Biochemist: How does a binder cover exposed hydrophobic side chains on a helical surface while satisfying the charged groups around them? That is the problem at this site on an Asn/Gln amidotransferase domain-containing protein from unclassified Candidatus Nanohaloarchaea.

The target is: MDDSQIAEIAIQNQSDLSSEELAVRQANQVEGLQVNDEGEVESFNGDKKEILSQLVEKYEEMMGNVATNLIAEEMKNRDVEASELPEKLSEKI

The starting nanobody is: QVQLVESGGGLVQAGGSLRLSCAASGFTFSPNGVAWYRQAPGKEREWVAAIIIKRDRTRYADSVKGRFTISRDNAKNTVYLQMNSLKPEDTAVYYCNVLVLVSPLGIENYWGQGTQVTVSA

This is the structural model for those sequences.
Amino acid sequence: MDDSQIAEIAIQNQSDLSSEELAVRQANQVEGLQVNDEGEVESFNGDKKEILSQLVEKYEEMMGNVATNLIAEEMKNRDVEASELPEKLSEKI
Amino acid sequence: QVQLVESGGGLVQAGGSLRLSCAASGFTFSPNGVAWYRQAPGKEREWVAAIIIKRDRTRYADSVKGRFTISRDNAKNTVYLQMNSLKPEDTAVYYCNVLVLVSPLGIENYWGQGTQVTVSA
Repeated sequence: MDDSQIAEIAIQNQSDLSSEELAVRQANQVEGLQVNDEGEVESFNGDKKEILSQLVEKYEEMMGNVATNLIAEEMKNRDVEASELPEKLSEKI
Repeated sequence: QVQLVESGGGLVQAGGSLRLSCAASGFTFSPNGVAWYRQAPGKEREWVAAIIIKRDRTRYADSVKGRFTISRDNAKNTVYLQMNSLKPEDTAVYYCNVLVLVSPLGIENYWGQGTQVTVSA
């Protein structure tokens, strides 16, 4: 649940910046991650930091560093611990 | 043809203020988001502020919170960065970055040429 909640924060932030459809489509391309049309995580199978890192990388490839920085800011606002995050996010907290 | 023009940079004393503008033209779609970045000599480009237009939500890097304000003027298709209480450490070239959703699954990413901000001690 905590890992799924962290992923859902990133997906929702991306949905606000782009579109829900695009954010969800990109999330479903990550091996080990399945997300419904509403941005809710249906399965999270694998190493949590690796999956989260790949998710953020997909958003960054499309949107640039602003995607990563906005996600990191939202994690900080929700008091997500740096130790729970992949390096791409934890270095910005 | 899509164009972004930053303006409003210049030389200012520490403690002073500047307002940067990022004017966009030639878009066939409304922007989804606008971000400001800066790059000081010898340093990597860093994110400064962003506005998520759909939600009218703003976010700031820790180094500028409370001093900088991002805003927009819908009628002029322009985003502003109000910079108050400027410090020598704010000296950099400032770039605006515009994100445009061109289809439900396609987004485009545009950059301006930058505007110089110099803050003297």

Structural biologist: All structures and binding changes here are computed, with no measurement to confirm them. Numbering runs sequentially along each chain, without an antibody scheme. The target offers hydrophobic Leu17, Leu22, Met63, Val66 and Leu70 alongside acidic Asp16, Glu73 and Glu74. The nanobody meets them with its three CDR loops and some framework.

Biochemist: In the first round, does the binder tolerate proline in place of Ile52 and serine in place of Arg59?

Structural biologist: No, predicted affinity falls sharply. In CDR2, proline keeps contact with target Asp16 but abandons Leu17 and Leu70. Serine still touches target Glu73, yet loses Leu70 and the Glu74 salt bridge. Either mutation could be responsible.

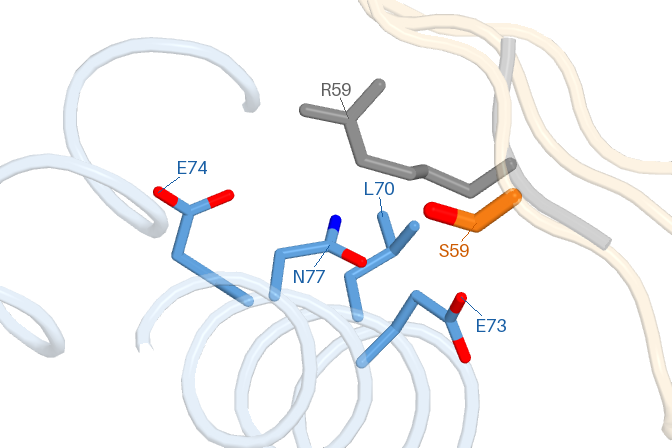
Serine (orange) in place of binder Arg59 (gray), with target Leu70, Glu73, Glu74 and Asn77 in blue. In every panel, a dashed line is a polar contact in that particular model; only those that persist from model to model count as bonds in the text.

Biochemist: What is the verdict on threonine in place of Arg59 with alanine in place of Asn97: tighter, looser or the same?

Structural biologist: Looser, by prediction. Threonine retains target Leu70 but cannot form the Glu74 salt bridge. Asn97, in CDR3, only grazes target Val66, and alanine makes no lasting contact. Framework Tyr37 also loses its hydrogen bond to that valine's backbone.

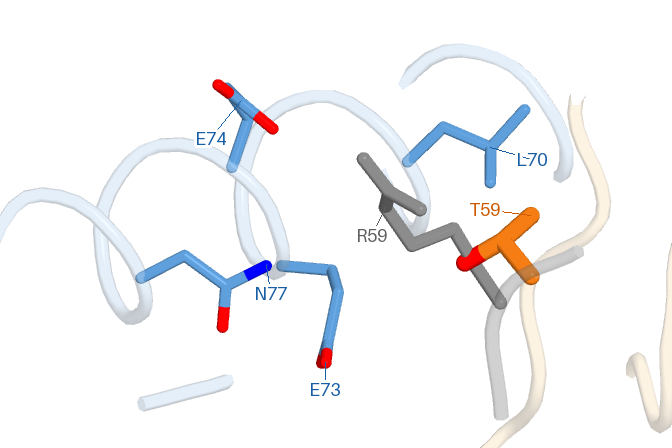
Threonine in place of binder Arg59, near target Leu70, Glu73 and Glu74.

Biochemist: Would serine in place of Lys54 and aspartate in place of Leu105 hurt binding?

Structural biologist: Yes, they are predicted to hurt badly. Position 54, in CDR2, hardly reaches the target either way. CDR3's Leu105 lies against target Glu21, Leu22 and Arg25, whereas aspartate only forms a salt bridge with Arg25. That may be poor compensation for the lost packing.

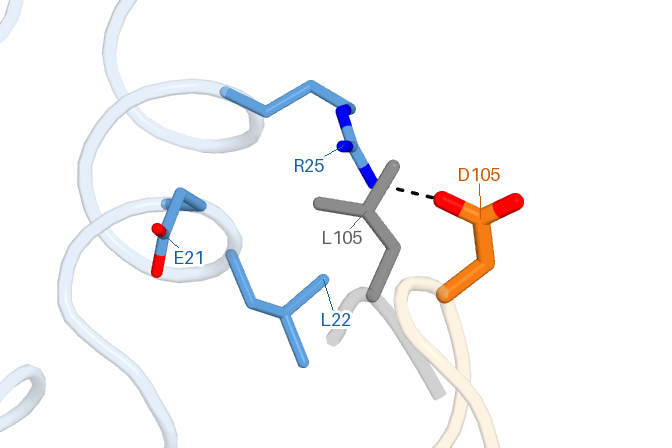
Aspartate in place of binder Leu105, with target Glu21, Leu22 and Arg25.

Biochemist: Are lysine in place of Arg55 and phenylalanine in place of Leu99 tolerated?

Structural biologist: Yes, and predicted affinity even improves, so both enter the baseline. Lysine preserves CDR2's salt bridge to target Asp16. In CDR3, phenylalanine touches target Leu17 and Met63 as leucine does, while framework Trp47 gains target Val66 and Leu70. The larger ring may fill this hydrophobic patch better, though its effect isn't isolated.

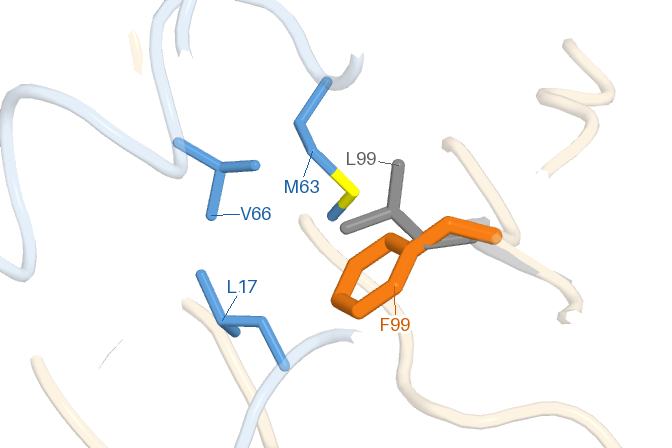
Phenylalanine in place of binder Leu99, with target Leu17, Met63 and Val66.

Biochemist: Tighter, looser or the same with glutamate in place of Phe99?

Structural biologist: Far looser, the prediction says. No reliable binding arrangement emerges, so the new contacts are unknown. Putting a carboxylate where the ring meets target Leu17 and Met63 probably means stripping water from a charge without giving it a partner.

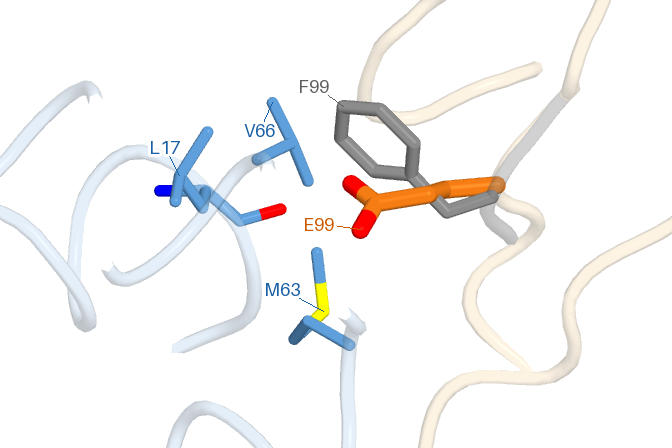
Glutamate in place of binder Phe99, overlaid on the earlier pose beside target Leu17, Met63 and Val66.

Biochemist: Would leucine in place of Ile52 and methionine in place of Leu105 weaken the grip?

Structural biologist: Yes, a large loss is expected. Leucine keeps target Leu17 and adds Asp16. Methionine touches target Arg25 and makes a backbone hydrogen bond there, but leaves Glu21 and Leu22. Binder Asn32 also loses its hydrogen bonds. Both swaps remain hydrophobic, which suggests that shape matters too.

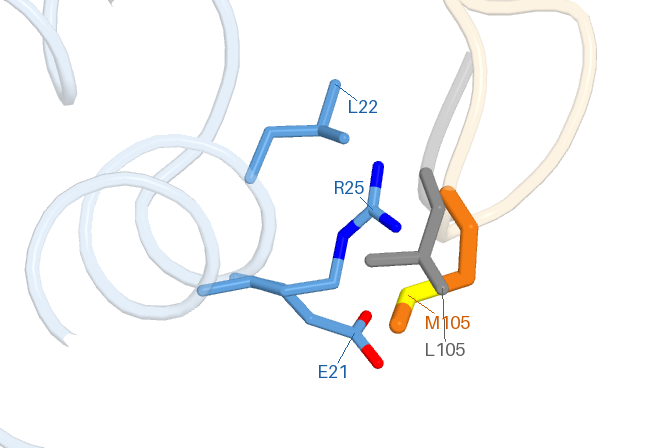
Methionine in place of binder Leu105, with target Glu21, Leu22 and Arg25.

Biochemist: Can the baseline accept proline in place of Asn32 and glycine in place of Lys55?

Structural biologist: No, modelled affinity drops steeply. CDR1's Asn32 hydrogen-bonds to the backbone of target Leu17 and Ser18, while proline merely rests on Leu17. Glycine gives up the salt bridge to target Asp16. Binder Lys54 takes over that bridge, apparently without making up the losses.

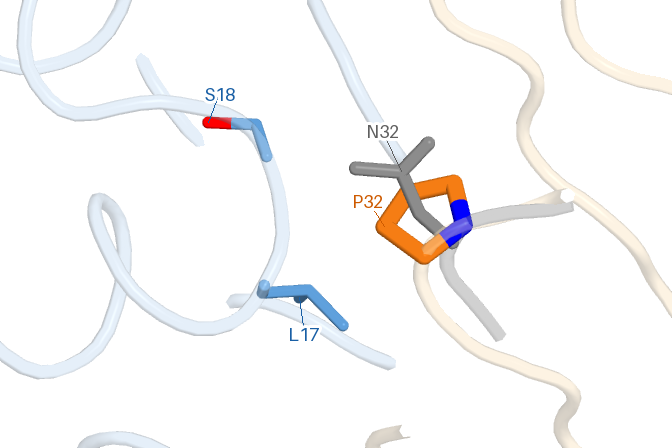
Proline in place of binder Asn32, with target Leu17 and Ser18.

Biochemist: Your verdict on methionine in place of Lys55 and tyrosine in place of Phe99?

Structural biologist: Looser, as computed. Methionine touches target Asp16 but lacks the charge to pair with it. Tyrosine keeps the ring's contacts and hydrogen-bonds to the backbone of target Leu17, while binder Asn32 loses both its bonds. The hydroxyl may be competing with that asparagine.

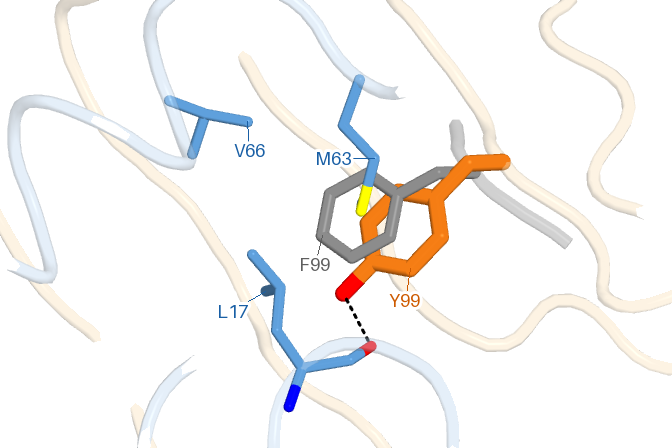
Tyrosine in place of binder Phe99, with target Leu17, Met63 and Val66.

Biochemist: Would serine in place of Asn109 hurt?

Structural biologist: No, it is actually predicted to help greatly, and it joins the baseline. This CDR3 asparagine hydrogen-bonds to the backbone of target Met62, whereas serine has no persistent contact. Binder Phe99 trades target Leu17 for Val66, binder Pro104 regains a backbone hydrogen bond to target Ser19, and binder Asn32 loses its bond to Leu17. Perhaps the smaller residue lets the loop settle better.

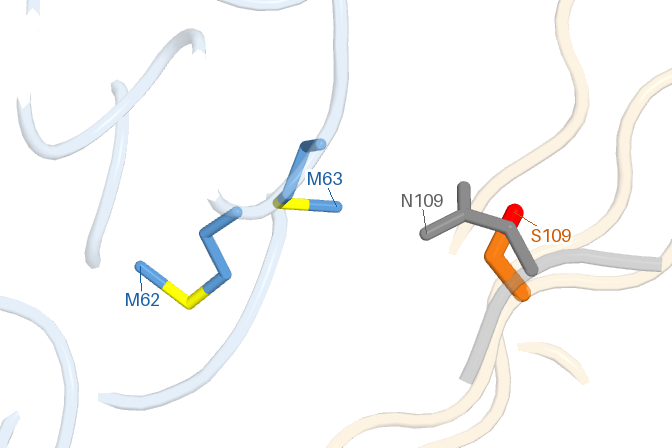
Serine in place of binder Asn109, with target Met62 and Met63.

Biochemist: Is lysine in place of Ile52 tolerated?

Structural biologist: No, much of the predicted affinity is lost. Lysine gains a hydrogen bond to target Asn13 and a salt bridge to Asp16, but loses Leu70. The new polar contacts probably don't repay the cost of bringing a charge beside the target's leucines.

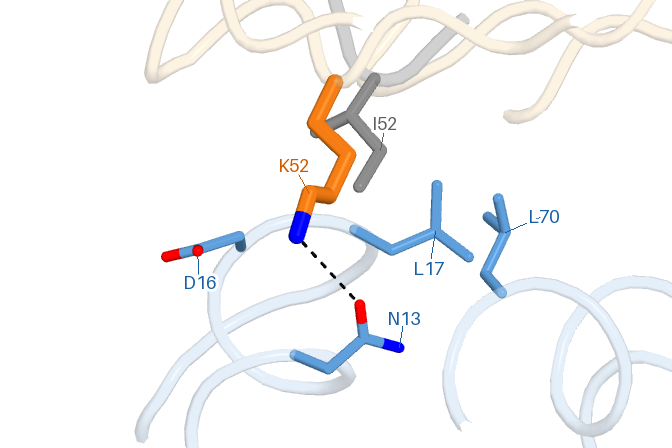
Lysine in place of binder Ile52, with target Asn13, Asp16, Leu17 and Leu70.

Biochemist: Which way does binding go with lysine in place of Arg59 and glutamine in place of Leu101?

Structural biologist: Much looser, by prediction. Lysine stays on target Leu70 but loses Glu73 and the Glu74 salt bridge, so arginine's reach may matter beyond its charge. In CDR3, leucine rests on target Ser19, and glutamine adds hydrogen bonds there and contact with Ser18. This round cannot separate their effects.

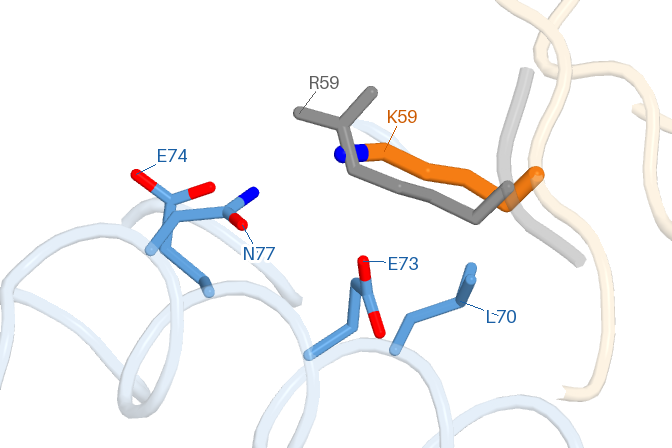
Lysine in place of binder Arg59, near target Leu70, Glu73 and Glu74.

Biochemist: Would histidine in place of Phe29 and arginine in place of Lys55 harm binding?

Structural biologist: No, they are expected to help, and both pass into the baseline. Lysine by now touches target Asp16 without a salt bridge, and restoring arginine recovers it. Neither residue at CDR1 position 29 holds a target contact. The bridge is a plausible cause, though histidine could contribute indirectly.

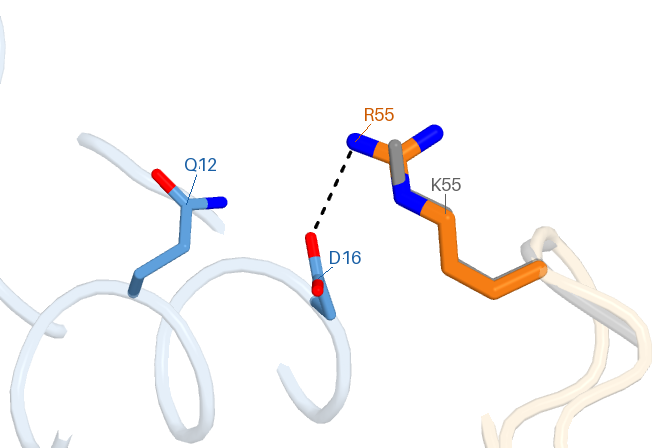
Arginine in place of binder Lys55, with target Gln12 and Asp16.

Biochemist: Is tryptophan tolerated in place of both Arg55 and Leu101?

Structural biologist: No, computed affinity falls a long way. Trp55 exchanges the salt bridge to target Asp16 for a hydrogen bond to its backbone. Trp101 covers target Ser18 as well as Ser19, but binder Ala50 loses target Leu70. Lost charge and added bulk could both contribute.

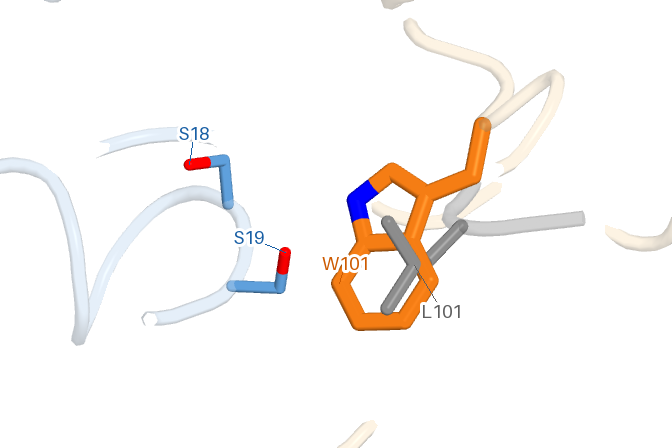
Tryptophan in place of binder Leu101, with target Ser18 and Ser19.

Biochemist: Tighter, looser or unchanged with lysine in place of Ile52 and phenylalanine in place of Leu105?

Structural biologist: Far looser in the model. Lysine again bonds to target Asn13 and Asp16, this time keeping Leu70, but binder Lys54 and Arg57 lose their hold on Asp16. Phenylalanine keeps target Glu21 and Arg25 but misses Leu22. Since this lysine is unfavorable alone, phenylalanine's share is unclear.

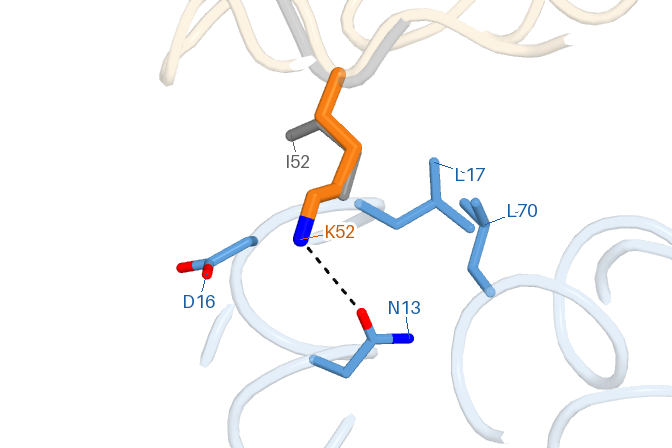
Lysine in place of binder Ile52, beside target Asn13, Asp16, Leu17 and Leu70.

Biochemist: Would phenylalanine in place of Asn32 hurt?

Structural biologist: Yes, the predicted damage is large. The ring touches target Leu17, Ser18 and Met63 but cannot make asparagine's hydrogen bond to the Ser18 backbone. Binder Ala50, Ile52 and Leu101 each lose a contact, suggesting that its bulk disturbs the surrounding fit.

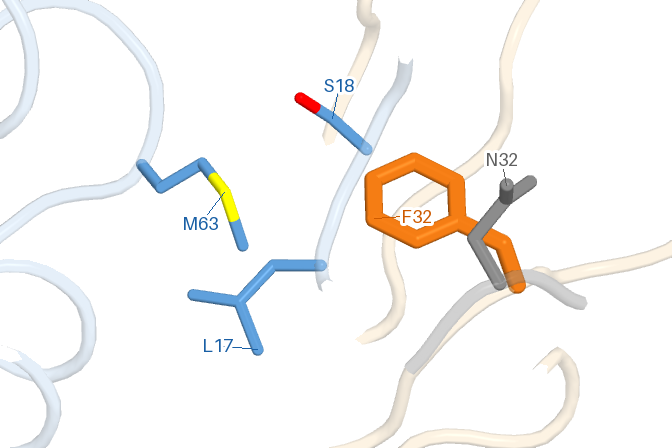
Phenylalanine in place of binder Asn32, with target Leu17, Ser18 and Met63.

Biochemist: Are arginine in place of Ala50 and lysine in place of Arg59 tolerated?

Structural biologist: No, predicted binding is far weaker, with no dependable arrangement to inspect. In the baseline, both CDR2 residues touch target Leu70, and Arg59 bridges to target Glu74. Arginine may not fit in alanine's space, and lysine may again lose the bridge.

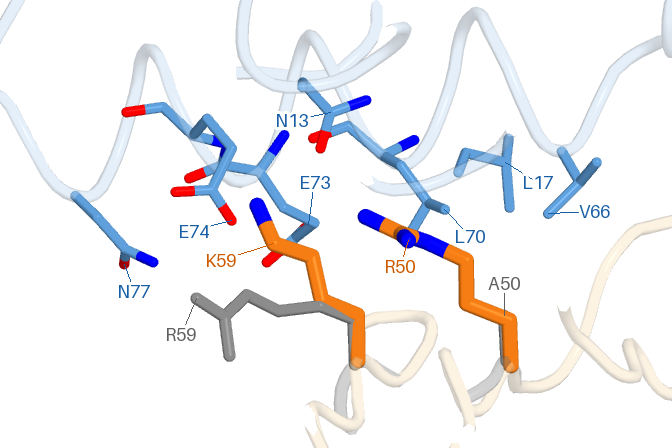
Arginine in place of binder Ala50 and lysine in place of Arg59, overlaid on the earlier pose near target Leu17, Val66, Leu70, Glu73 and Glu74.

Biochemist: Which design comes out best overall?

Structural biologist: The baseline from round twelve, predicted to bind far better than the start, with a confidently modelled interface. It carries histidine in place of Phe29, phenylalanine in place of Leu99 and serine in place of Asn109.

Its sequence is: QVQLVESGGGLVQAGGSLRLSCAASGFTHSPNGVAWYRQAPGKEREWVAAIIIKRDRTRYADSVKGRFTISRDNAKNTVYLQMNSLKPEDTAVYYCNVFVLVSPLGIESYWGQGTQVTVSA

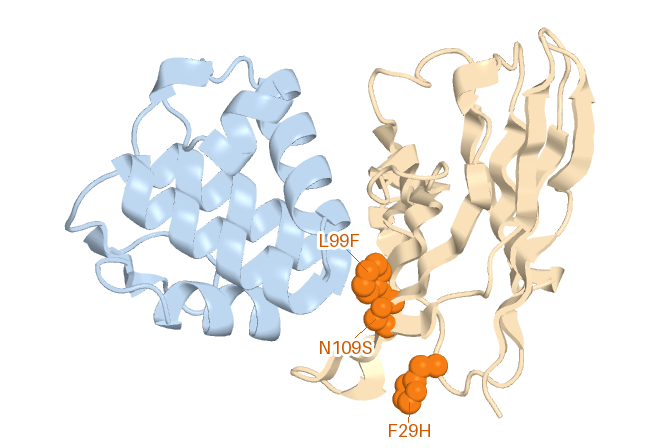
The final complex, with the target pale blue, the binder pale orange and side chains that differ from the start as orange spheres.

Biochemist: So what does this target want from a binder?

Structural biologist: The predictions favor well-fitted hydrophobic side chains: Phe99 on target Met63 and Val66, Ile52 on target Leu17 and Leu70, small Ala50 on that same Leu70, and Leu105 on target Leu22. Binder Tyr37, Trp47 and Ile107 add packing, though no round varies them. For polar contacts, they favor Asn32 against the target's Ser18 backbone, and arginines at 55 and 59 facing target Asp16 and Glu74. At binder position 109, they prefer serine to asparagine despite the lost hydrogen bond.

They disfavor lysine at 52, glutamate at 99 and a ring at 32. Paired mutations also argue, less directly, against replacing Arg59 or Leu105. An extra hydrogen bond or salt bridge appears to be a poor trade here when it displaces existing packing or another polar contact.